# Shaping a nanobody against a Hyphomicrobium copper-binding protein

The target is a plastocyanin/azurin family copper-binding protein from Hyphomicrobium, possibly a single domain of it.

Target sequence: MPKIKLSVVLVGLLQFALTAPTSAGEIARVTINQLAFSPSDIEAKVGDTVEWINGDFIDHTATAKTGEWDVTIVAGHSAQLRLTRAGSFSYFCRVHPNMTGTINVVAN

Starting nanobody: QVQLQESGGGLVQAGGSLRLSCAASGRTSSITEYAWFRQTPGKEREFVAAIILSKDIALYADSVKGRLTISRGNAKNTVSLQMNVLKPDDTAVYYCAAQTMVNGIVEYYWGQGTQVTVSS

Co-folded model of the target and the binder:
Amino acid sequence: MPKIKLSVVLVGLLQFALTAPTSAGEIARVTINQLAFSPSDIEAKVGDTVEWINGDFIDHTATAKTGEWDVTIVAGHSAQLRLTRAGSFSYFCRVHPNMTGTINVVAN
Amino acid sequence: QVQLQESGGGLVQAGGSLRLSCAASGRTSSITEYAWFRQTPGKEREFVAAIILSKDIALYADSVKGRLTISRGNAKNTVSLQMNVLKPDDTAVYYCAAQTMVNGIVEYYWGQGTQVTVSS
């Protein structure tokens, strides 16, 4: 199987005029390995994207405990979720309920 | 950086047993997981079993639960697949796989495979 690598695109802010430049949200990366989310706890802003990179040999999910999202991350691949609401969201893998994490999303 | 060599394949009658072994060499201290996969001609490679070294947890495909057992071997950097009550549908090339984690980067390594043939 090929190595799993993800390219990071950084979007910088340039300020030359009174018209505000459009900035892209940041990408927060969470690696799945050894039945764990790493880092297990992250902070992000509304508009950011979380990217889970599944390094395990089996599929996992990142499923919000309160139901806001349910993302399947195929073995050896990645999946993304755009964060649209502020709040503190605990999540888990549906197959491995002790596999847990938290995303703290702050307002812009 | 990691080499894997399978052994223990062969021909066996239905209902019989085989024990596969996989020996890892090279940069083995970074290995976090071992797995077994299998492949038959014309089909995609199929997950069989994995062992998560840090948690000592074994995971199995539903099709093999209760018949196949992944475990650490007695020798350092080895993994075994005990295969019991074999069926003709278990006929495949069996691949050992290993995963390493170094500086947040996950890499996968594969053996050359060992043939298991289960005759009726």
């Amino acid at each position: 199987m090929p190595k799993i690598k993800l390219s990071v695109v950084l979007v910088g802010l340039l300020q030359f005029a009174l018209t505000a430049p459009t900035s892209a949200g940041e990408i927060a990366r969470v690696t799945i390995n050894q039945l764990a989310f790493s880092p297990s706890d992250i902070e992000a802003k509304v508009g950011d994207t979380v990217e889970w990179i599944n390094g395990d040999f089996i599929d996992h999910t990142a499923t919000a405990k309160t139901g806001e999202w349910d993302v399947t991350i195929v073995a050896g691949h990645s999946a993304q979720l755009r964060l649209t609401r502020a709040g503190s969201f605990s999540y888990f893998c549906r197959v491995h309920p002790n596999m847990t994490g938290t995303i703290n999303v702050v307002a812009n | 950086q990691v080499q894997l060599q399978e052994s223990g394949g062969g021909l066996v009658q239905a209902g019989g047993s085989l024990r596969l072994s996989c020996a890892a060499s090279g940069r083995t201290s970074s290995i976090t997981e071992y797995a077994w996969f299998r492949q038959t001609p014309g089909k995609e490679r199929e997950f069989v079993a994995a062992i998560i070294l840090s948690k000592d947890i074994a995971l199995y495909a539903d099709s093999v639960k209760g018949r196949l057992t992944i475990s650490r071997g007695n020798a350092k950097n080895t993994v075994s697949l005990q295969m019991n009550v074999l069926k003709p549908d278990d006929t495949a090339v069996y691949y050992c796989a290993a995963q390493t984690m170094v500086n947040g980067i996950v890499e996968y390594y594969w053996g050359q495979g060992t043939q298991v043939t289960v005759s009726s």

The site combines target strand residues Thr31, Ile32, Asn33, Ala36, Ile53, Asn54 and Gly76 with loop residues Gln34, Leu35, Gly55 through Ile58, and His96. Numbering is sequential along each chain and follows no antibody scheme.

All structures and outcomes here are computed rather than measured, so real binding may differ. Each trial is compared with the parent sequence, the best design up to that point.

## Trial 1: S54A+L59F

S54A+L59F leaves predicted affinity about the same. In CDR2, Ala54 gives up the serine's hydrogen bond to target Gln34, while Phe59 extends the leucine's contact with target Ile58 to Leu35. Binder Ile57 loses Leu35, so gains and losses may cancel. Neither edit is kept.

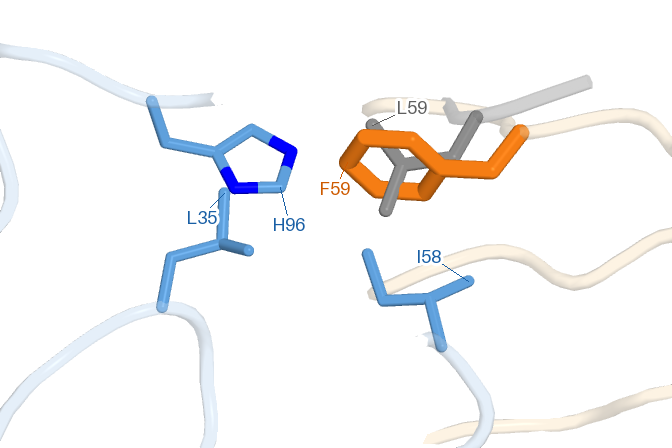
L59F near target Leu35, Ile58 and His96, with the old side chain gray, the new one orange and target residues blue. Here and below, any dashes link polar atoms that lie close in one sampled model; a bond that most other predictions lack is treated as absent in the text.

## Trial 2: G104S+Y108W

With G104S+Y108W, predicted binding is essentially unchanged. In CDR3, Ser104 forms a backbone hydrogen bond to target Thr31, which glycine only grazed. Trp108 preserves the tyrosine's hydrogen bond to the target Gly55 backbone and its packing against Gly55 and Phe57, adding Ala75 and Gly76. The wider footprint brings no clear benefit, and the parent sequence stands.

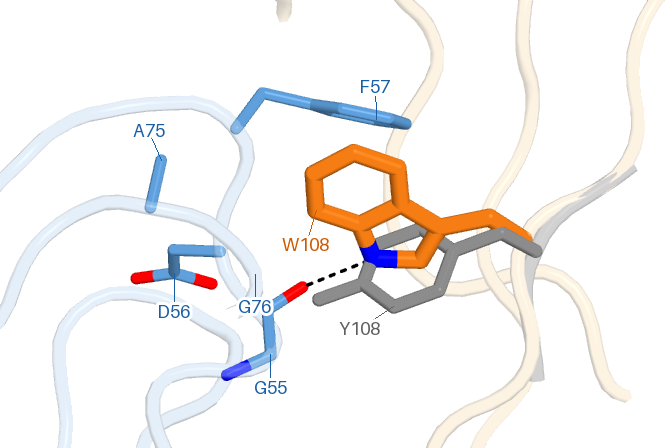
Y108W with target Gly55, Asp56, Phe57, Ala75 and Gly76, the old binder superposed on the new pose.

## Trial 3: L59P

L59P is predicted to bind about as well as the parent sequence. Proline touches target Ile58 as leucine did, though binder Lys55 and Val106 lose contact with target Gln34 and Gly55, respectively. The position seems permissive, but leucine stays.

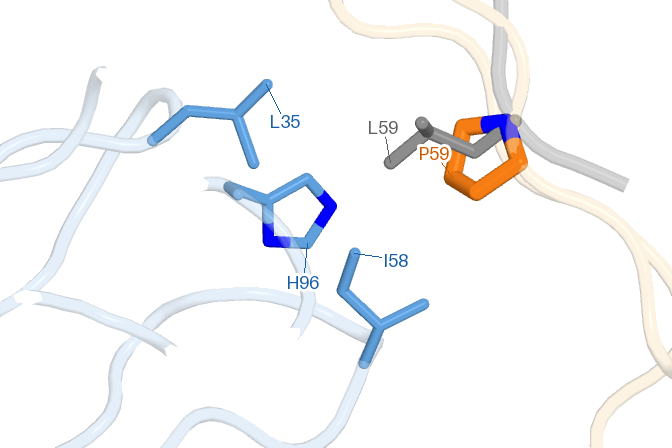
L59P beside target Leu35, Ile58 and His96.

## Trial 4: A35M

Predicted affinity falls sharply with A35M, which is discarded. Ala35 in CDR1 lies against target Phe57, as do binder Phe37 and Ala97. The variant yields no reliable model of the complex, so the cause is an inference: methionine probably fills space that the target's ring needs.

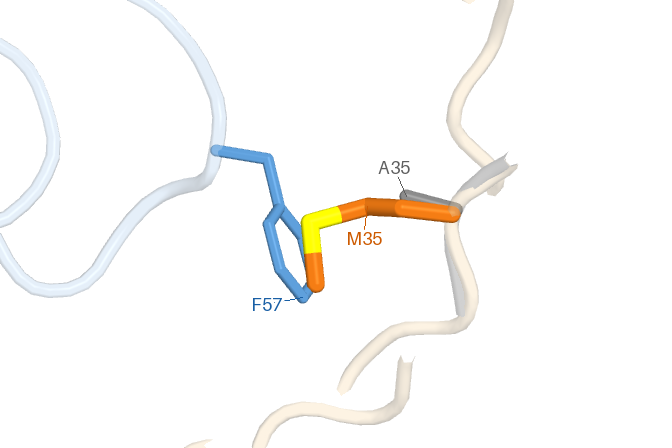
A35M and target Phe57, with the variant superposed on the earlier pose.

## Trial 5: I52T+V106S

I52T+V106S makes little difference to predicted affinity. Thr52 in CDR2 holds target Gln34 but loses Leu35, and Ser106 in CDR3 only brushes target Gly55, where valine rested. New hydrogen bonds, including backbone-mediated ones from binder Leu53 and Ser54 to Gln34, may offset the lost packing. The pair is not carried forward.

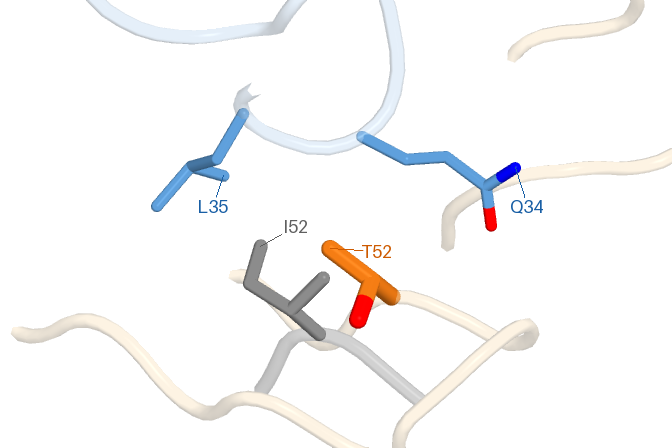
I52T beside target Gln34 and Leu35.

## Trial 6: I52F

Predicted affinity holds roughly steady with I52F. The ring retains target Gln34 and Leu35 and reaches Asp56 and Ile58. However, binder Leu59 loses Ile58, and binder Glu33 moves its hydrogen bond from the target backbone at Gln34 to that at Phe57. The extra bulk appears mainly to redistribute contacts, and isoleucine remains.

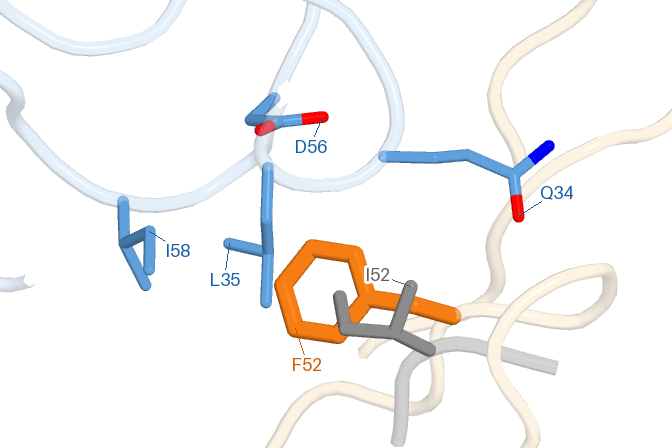
I52F among target Gln34, Leu35, Asp56 and Ile58.

## Trial 7: A97Q

A97Q is a far poorer predicted binder and is dropped. Ala97, at the base of CDR3, contacts target Phe57, and with glutamine the nanobody cannot be placed confidently. A longer, polar side chain plausibly crowds the ring and buries an amide without partners.

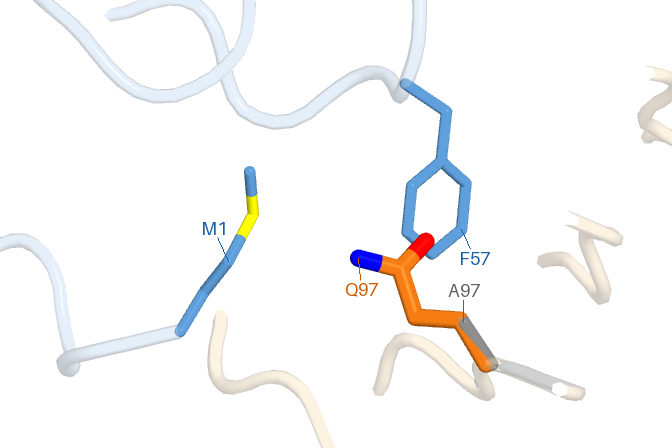
A97Q near target Phe57, with the variant overlaid on the earlier pose.

## Trial 8: K55H

K55H is predicted to bind worse. Lys55 in CDR2 lies along target Gln34 and Leu35. Histidine keeps Gln34 and hydrogen-bonds to its backbone, but loses Leu35. The shorter, stiffer side chain may cover this loop less well, so lysine is retained.

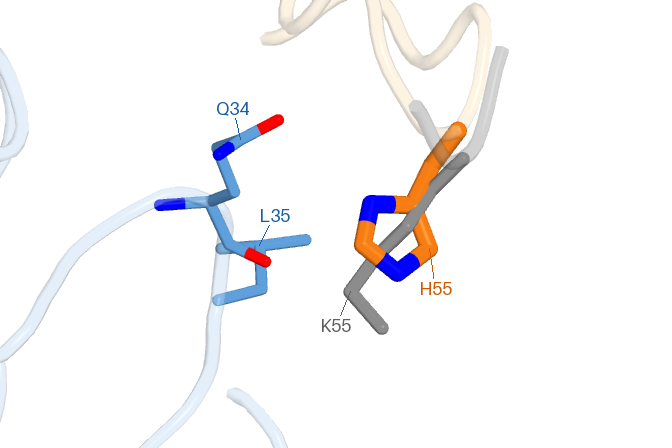
K55H next to target Gln34 and Leu35.

## Trial 9: V106F

Predicted affinity rises with V106F. Where valine reached only target Gly55, phenylalanine also covers Thr31, Asn33 and Ile53. A broad, flat ring suits such a strand surface, and probably shields the nonpolar parts of Thr31 and Ile53 from water. Binder Lys55 also trades its packing against target Gln34 for hydrogen bonds to the Gln34 and Leu35 backbone. This variant becomes the parent sequence.

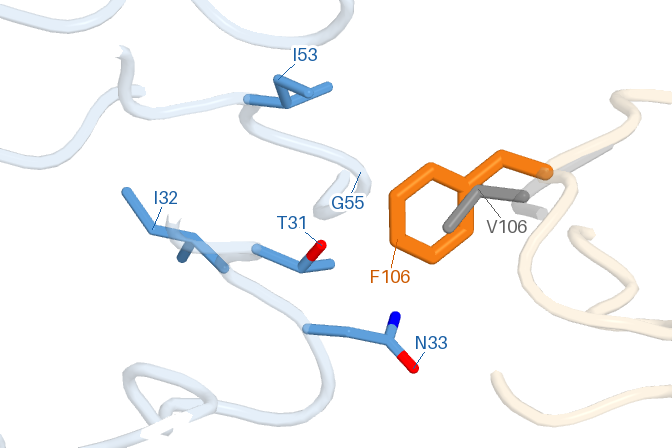
V106F over target Thr31, Ile32, Asn33, Ile53 and Gly55.

## Trial 10: S54N+F106L

S54N+F106L is a poorer predicted binder. Asn54 preserves the hydrogen bond to target Gln34 and adds packing there, but Leu106 keeps only target Asn33 and Gly55, releasing Thr31 and Ile53. Binder Lys55 also loses its hydrogen bonds to the target backbone. Reduced strand coverage is a likely cause, though the edits are not tested separately. Both are discarded.

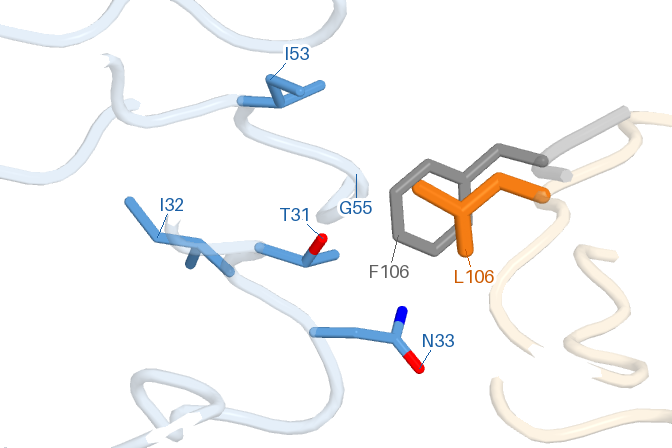
F106L against target Thr31, Ile32, Asn33, Ile53 and Gly55.

## Trial 11: D56G+I57T

D56G+I57T leaves predicted binding about level. CDR2 position 56 has no persistent target contact as aspartate or glycine, and Thr57 touches target Leu35 as isoleucine did. Binder Lys55 again loses its hydrogen bonds, suggesting that they contribute little. The parent sequence is unchanged.

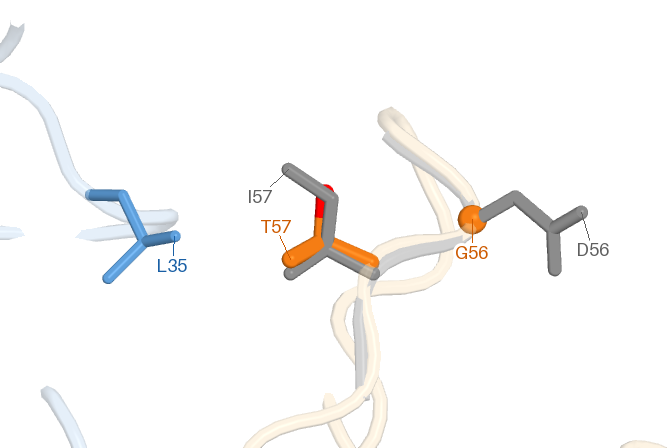
I57T and D56G near target Leu35.

## Trial 12: A98R

With A98R, predicted affinity falls. Alanine and arginine alike only skim target Phe57 from this CDR3 position. Binder Phe106 and Tyr108 gain contacts, while binder Glu33 loses its hydrogen bond to the target Gln34 backbone. That loss may matter, but the contacts do not clearly explain the result. Alanine stays.

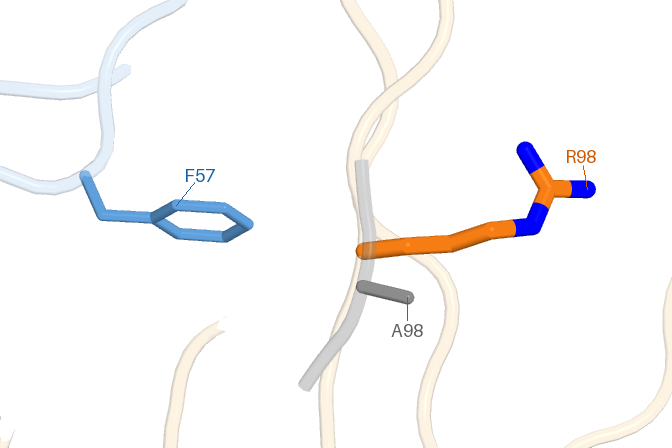
A98R near target Phe57.

## Trial 13: T32D+E107K

T32D+E107K is predicted to bind better and becomes the parent sequence. In CDR1, Thr32 simply rested against target Gln34, whereas Asp32 hydrogen-bonds to it, a carboxylate being a good partner for an amide. CDR3 position 107 has no lasting target contact before or after, although reversing its charge could affect electrostatics or loop shape. Neither edit can be credited alone.

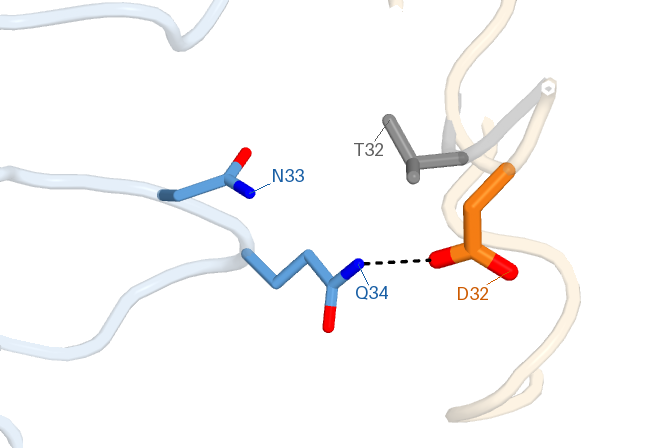
T32D beside target Asn33 and Gln34.

## Trial 14: A35I

A35I is predicted to bind far worse and is not kept. Replacing the alanine next to target Phe57 again leaves no dependable model of the complex. Branched isoleucine and flexible methionine are both hydrophobic, so their shared outcome points to size as the problem.

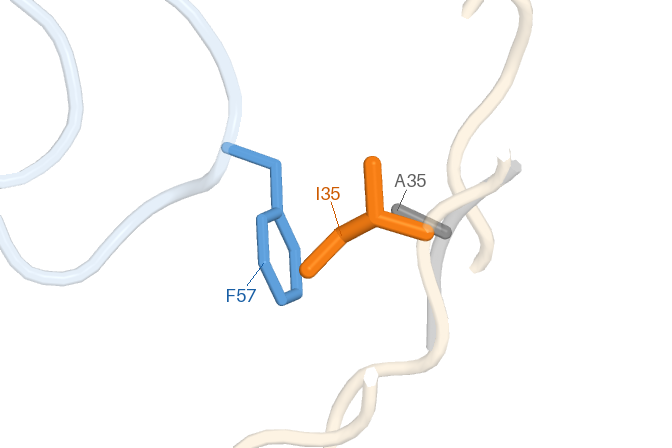
A35I and target Phe57, with the variant superposed on the earlier pose.

## Trial 15: A50Y+F106R

Predicted affinity falls with A50Y+F106R. In CDR2, Ala50 only grazed target Phe57; tyrosine hydrogen-bonds to target Asp56 and contacts Asp56, Phe57 and Ile58, but binder Glu33 and Phe47 lose Phe57. Arg106 keeps target Gly55 and hydrogen-bonds to Asn33, while giving up Thr31 and Ile53. Either crowding around Phe57 or lost strand coverage could be responsible. The pair is set aside.

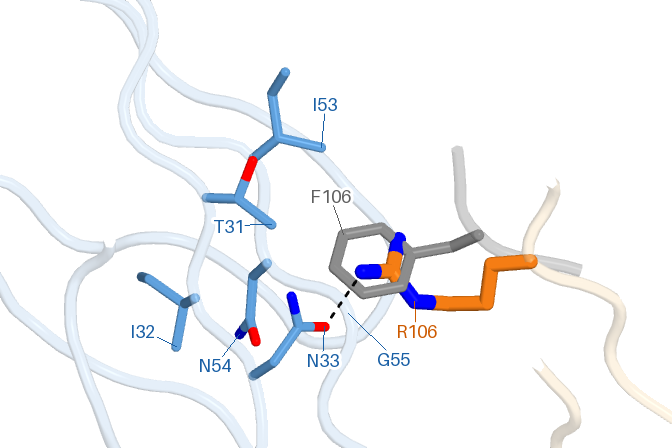
F106R over target Thr31, Ile32, Asn33, Ile53, Asn54 and Gly55.

## Trial 16: Y34S+M101F

Y34S+M101F is a better predicted binder, and both edits are carried forward. CDR1 position 34 has only marginal contact with target Phe57 as tyrosine or serine. In CDR3, Met101 by now hardly reaches target Asn33, whereas Phe101 settles against target Thr31, which binder Phe106 also covers. Another ring on this strand is a plausible explanation, but Ser34 could contribute indirectly, since neighboring Glu33 gains packing against target Gln34.

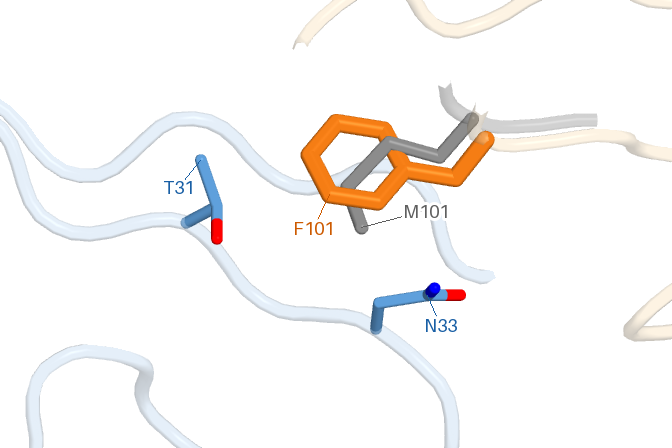
M101F beside target Thr31 and Asn33.

## Trial 17: L59F

On its own, L59F leaves predicted affinity about where it was. Phenylalanine adds target Leu35 and His96 to the leucine's contact with Ile58, while binder Glu33 loses its packing against target Gln34. Extra contact here again brings no evident gain, and leucine remains.

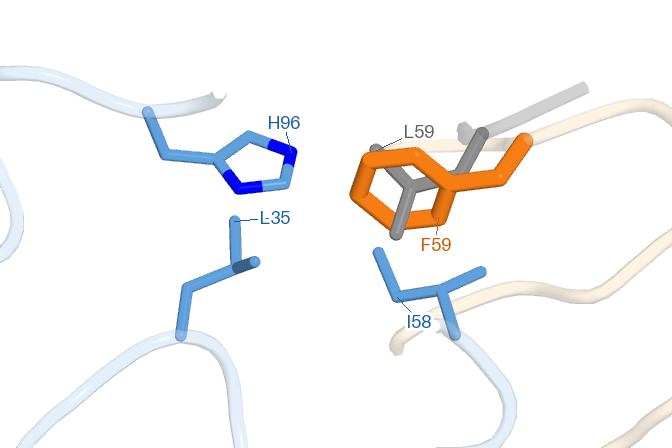
L59F among target Leu35, Ile58 and His96.

## The final design

The best design overall comes from trial 16 and carries T32D+Y34S+M101F+V106F+E107K. It is predicted to bind far better than the starting nanobody, with a confidently modelled interface.

Final sequence: QVQLQESGGGLVQAGGSLRLSCAASGRTSSIDESAWFRQTPGKEREFVAAIILSKDIALYADSVKGRLTISRGNAKNTVSLQMNVLKPDDTAVYYCAAQTFVNGIFKYYWGQGTQVTVSS

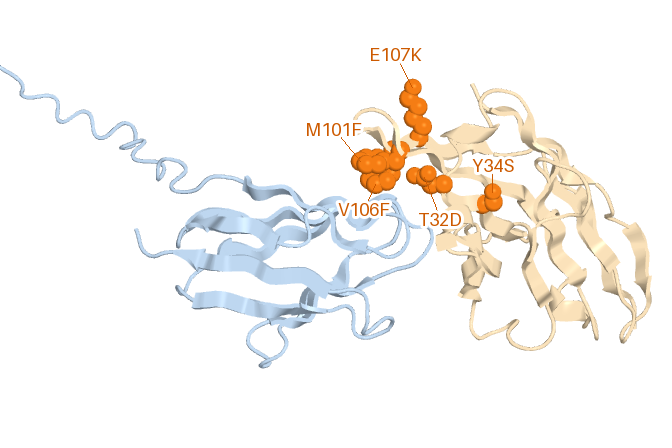
The whole final complex, with the target pale blue, the binder pale orange and side chains that differ from the start as orange spheres.

## What this target wants from a binder

The predictions favor a close-fitting pocket for target Phe57, lined by binder Ala35, Ala50 and Ala97 with framework Phe37 and Phe47. Binder Gln99 and Tyr108 flank the ring and hydrogen-bond to the target Gly55 backbone.

On the target strand surface around Thr31 and Ile53, the predictions favor aromatic cover. Phe106 has the clearest support, and Phe101 helps as part of a pair. Around target Asn33 and Gln34, the model places hydrogen-bonding partners: binder Asp32, which now bonds to Asn33, along with Glu33, Ser54, Lys55 and Gln99. Binder positions 52, 57 and 59, facing target Leu35 and Ile58, appear tolerant, and larger rings at 52 or 59 add no predicted benefit.

Above all, the predictions argue against enlarging binder Ala35 or Ala97. They also disfavor His55, Arg98 and the paired edits that remove Phe106. Added contacts alone do not reliably raise predicted affinity; the favored designs leave room for target Phe57 while covering the neighboring strands.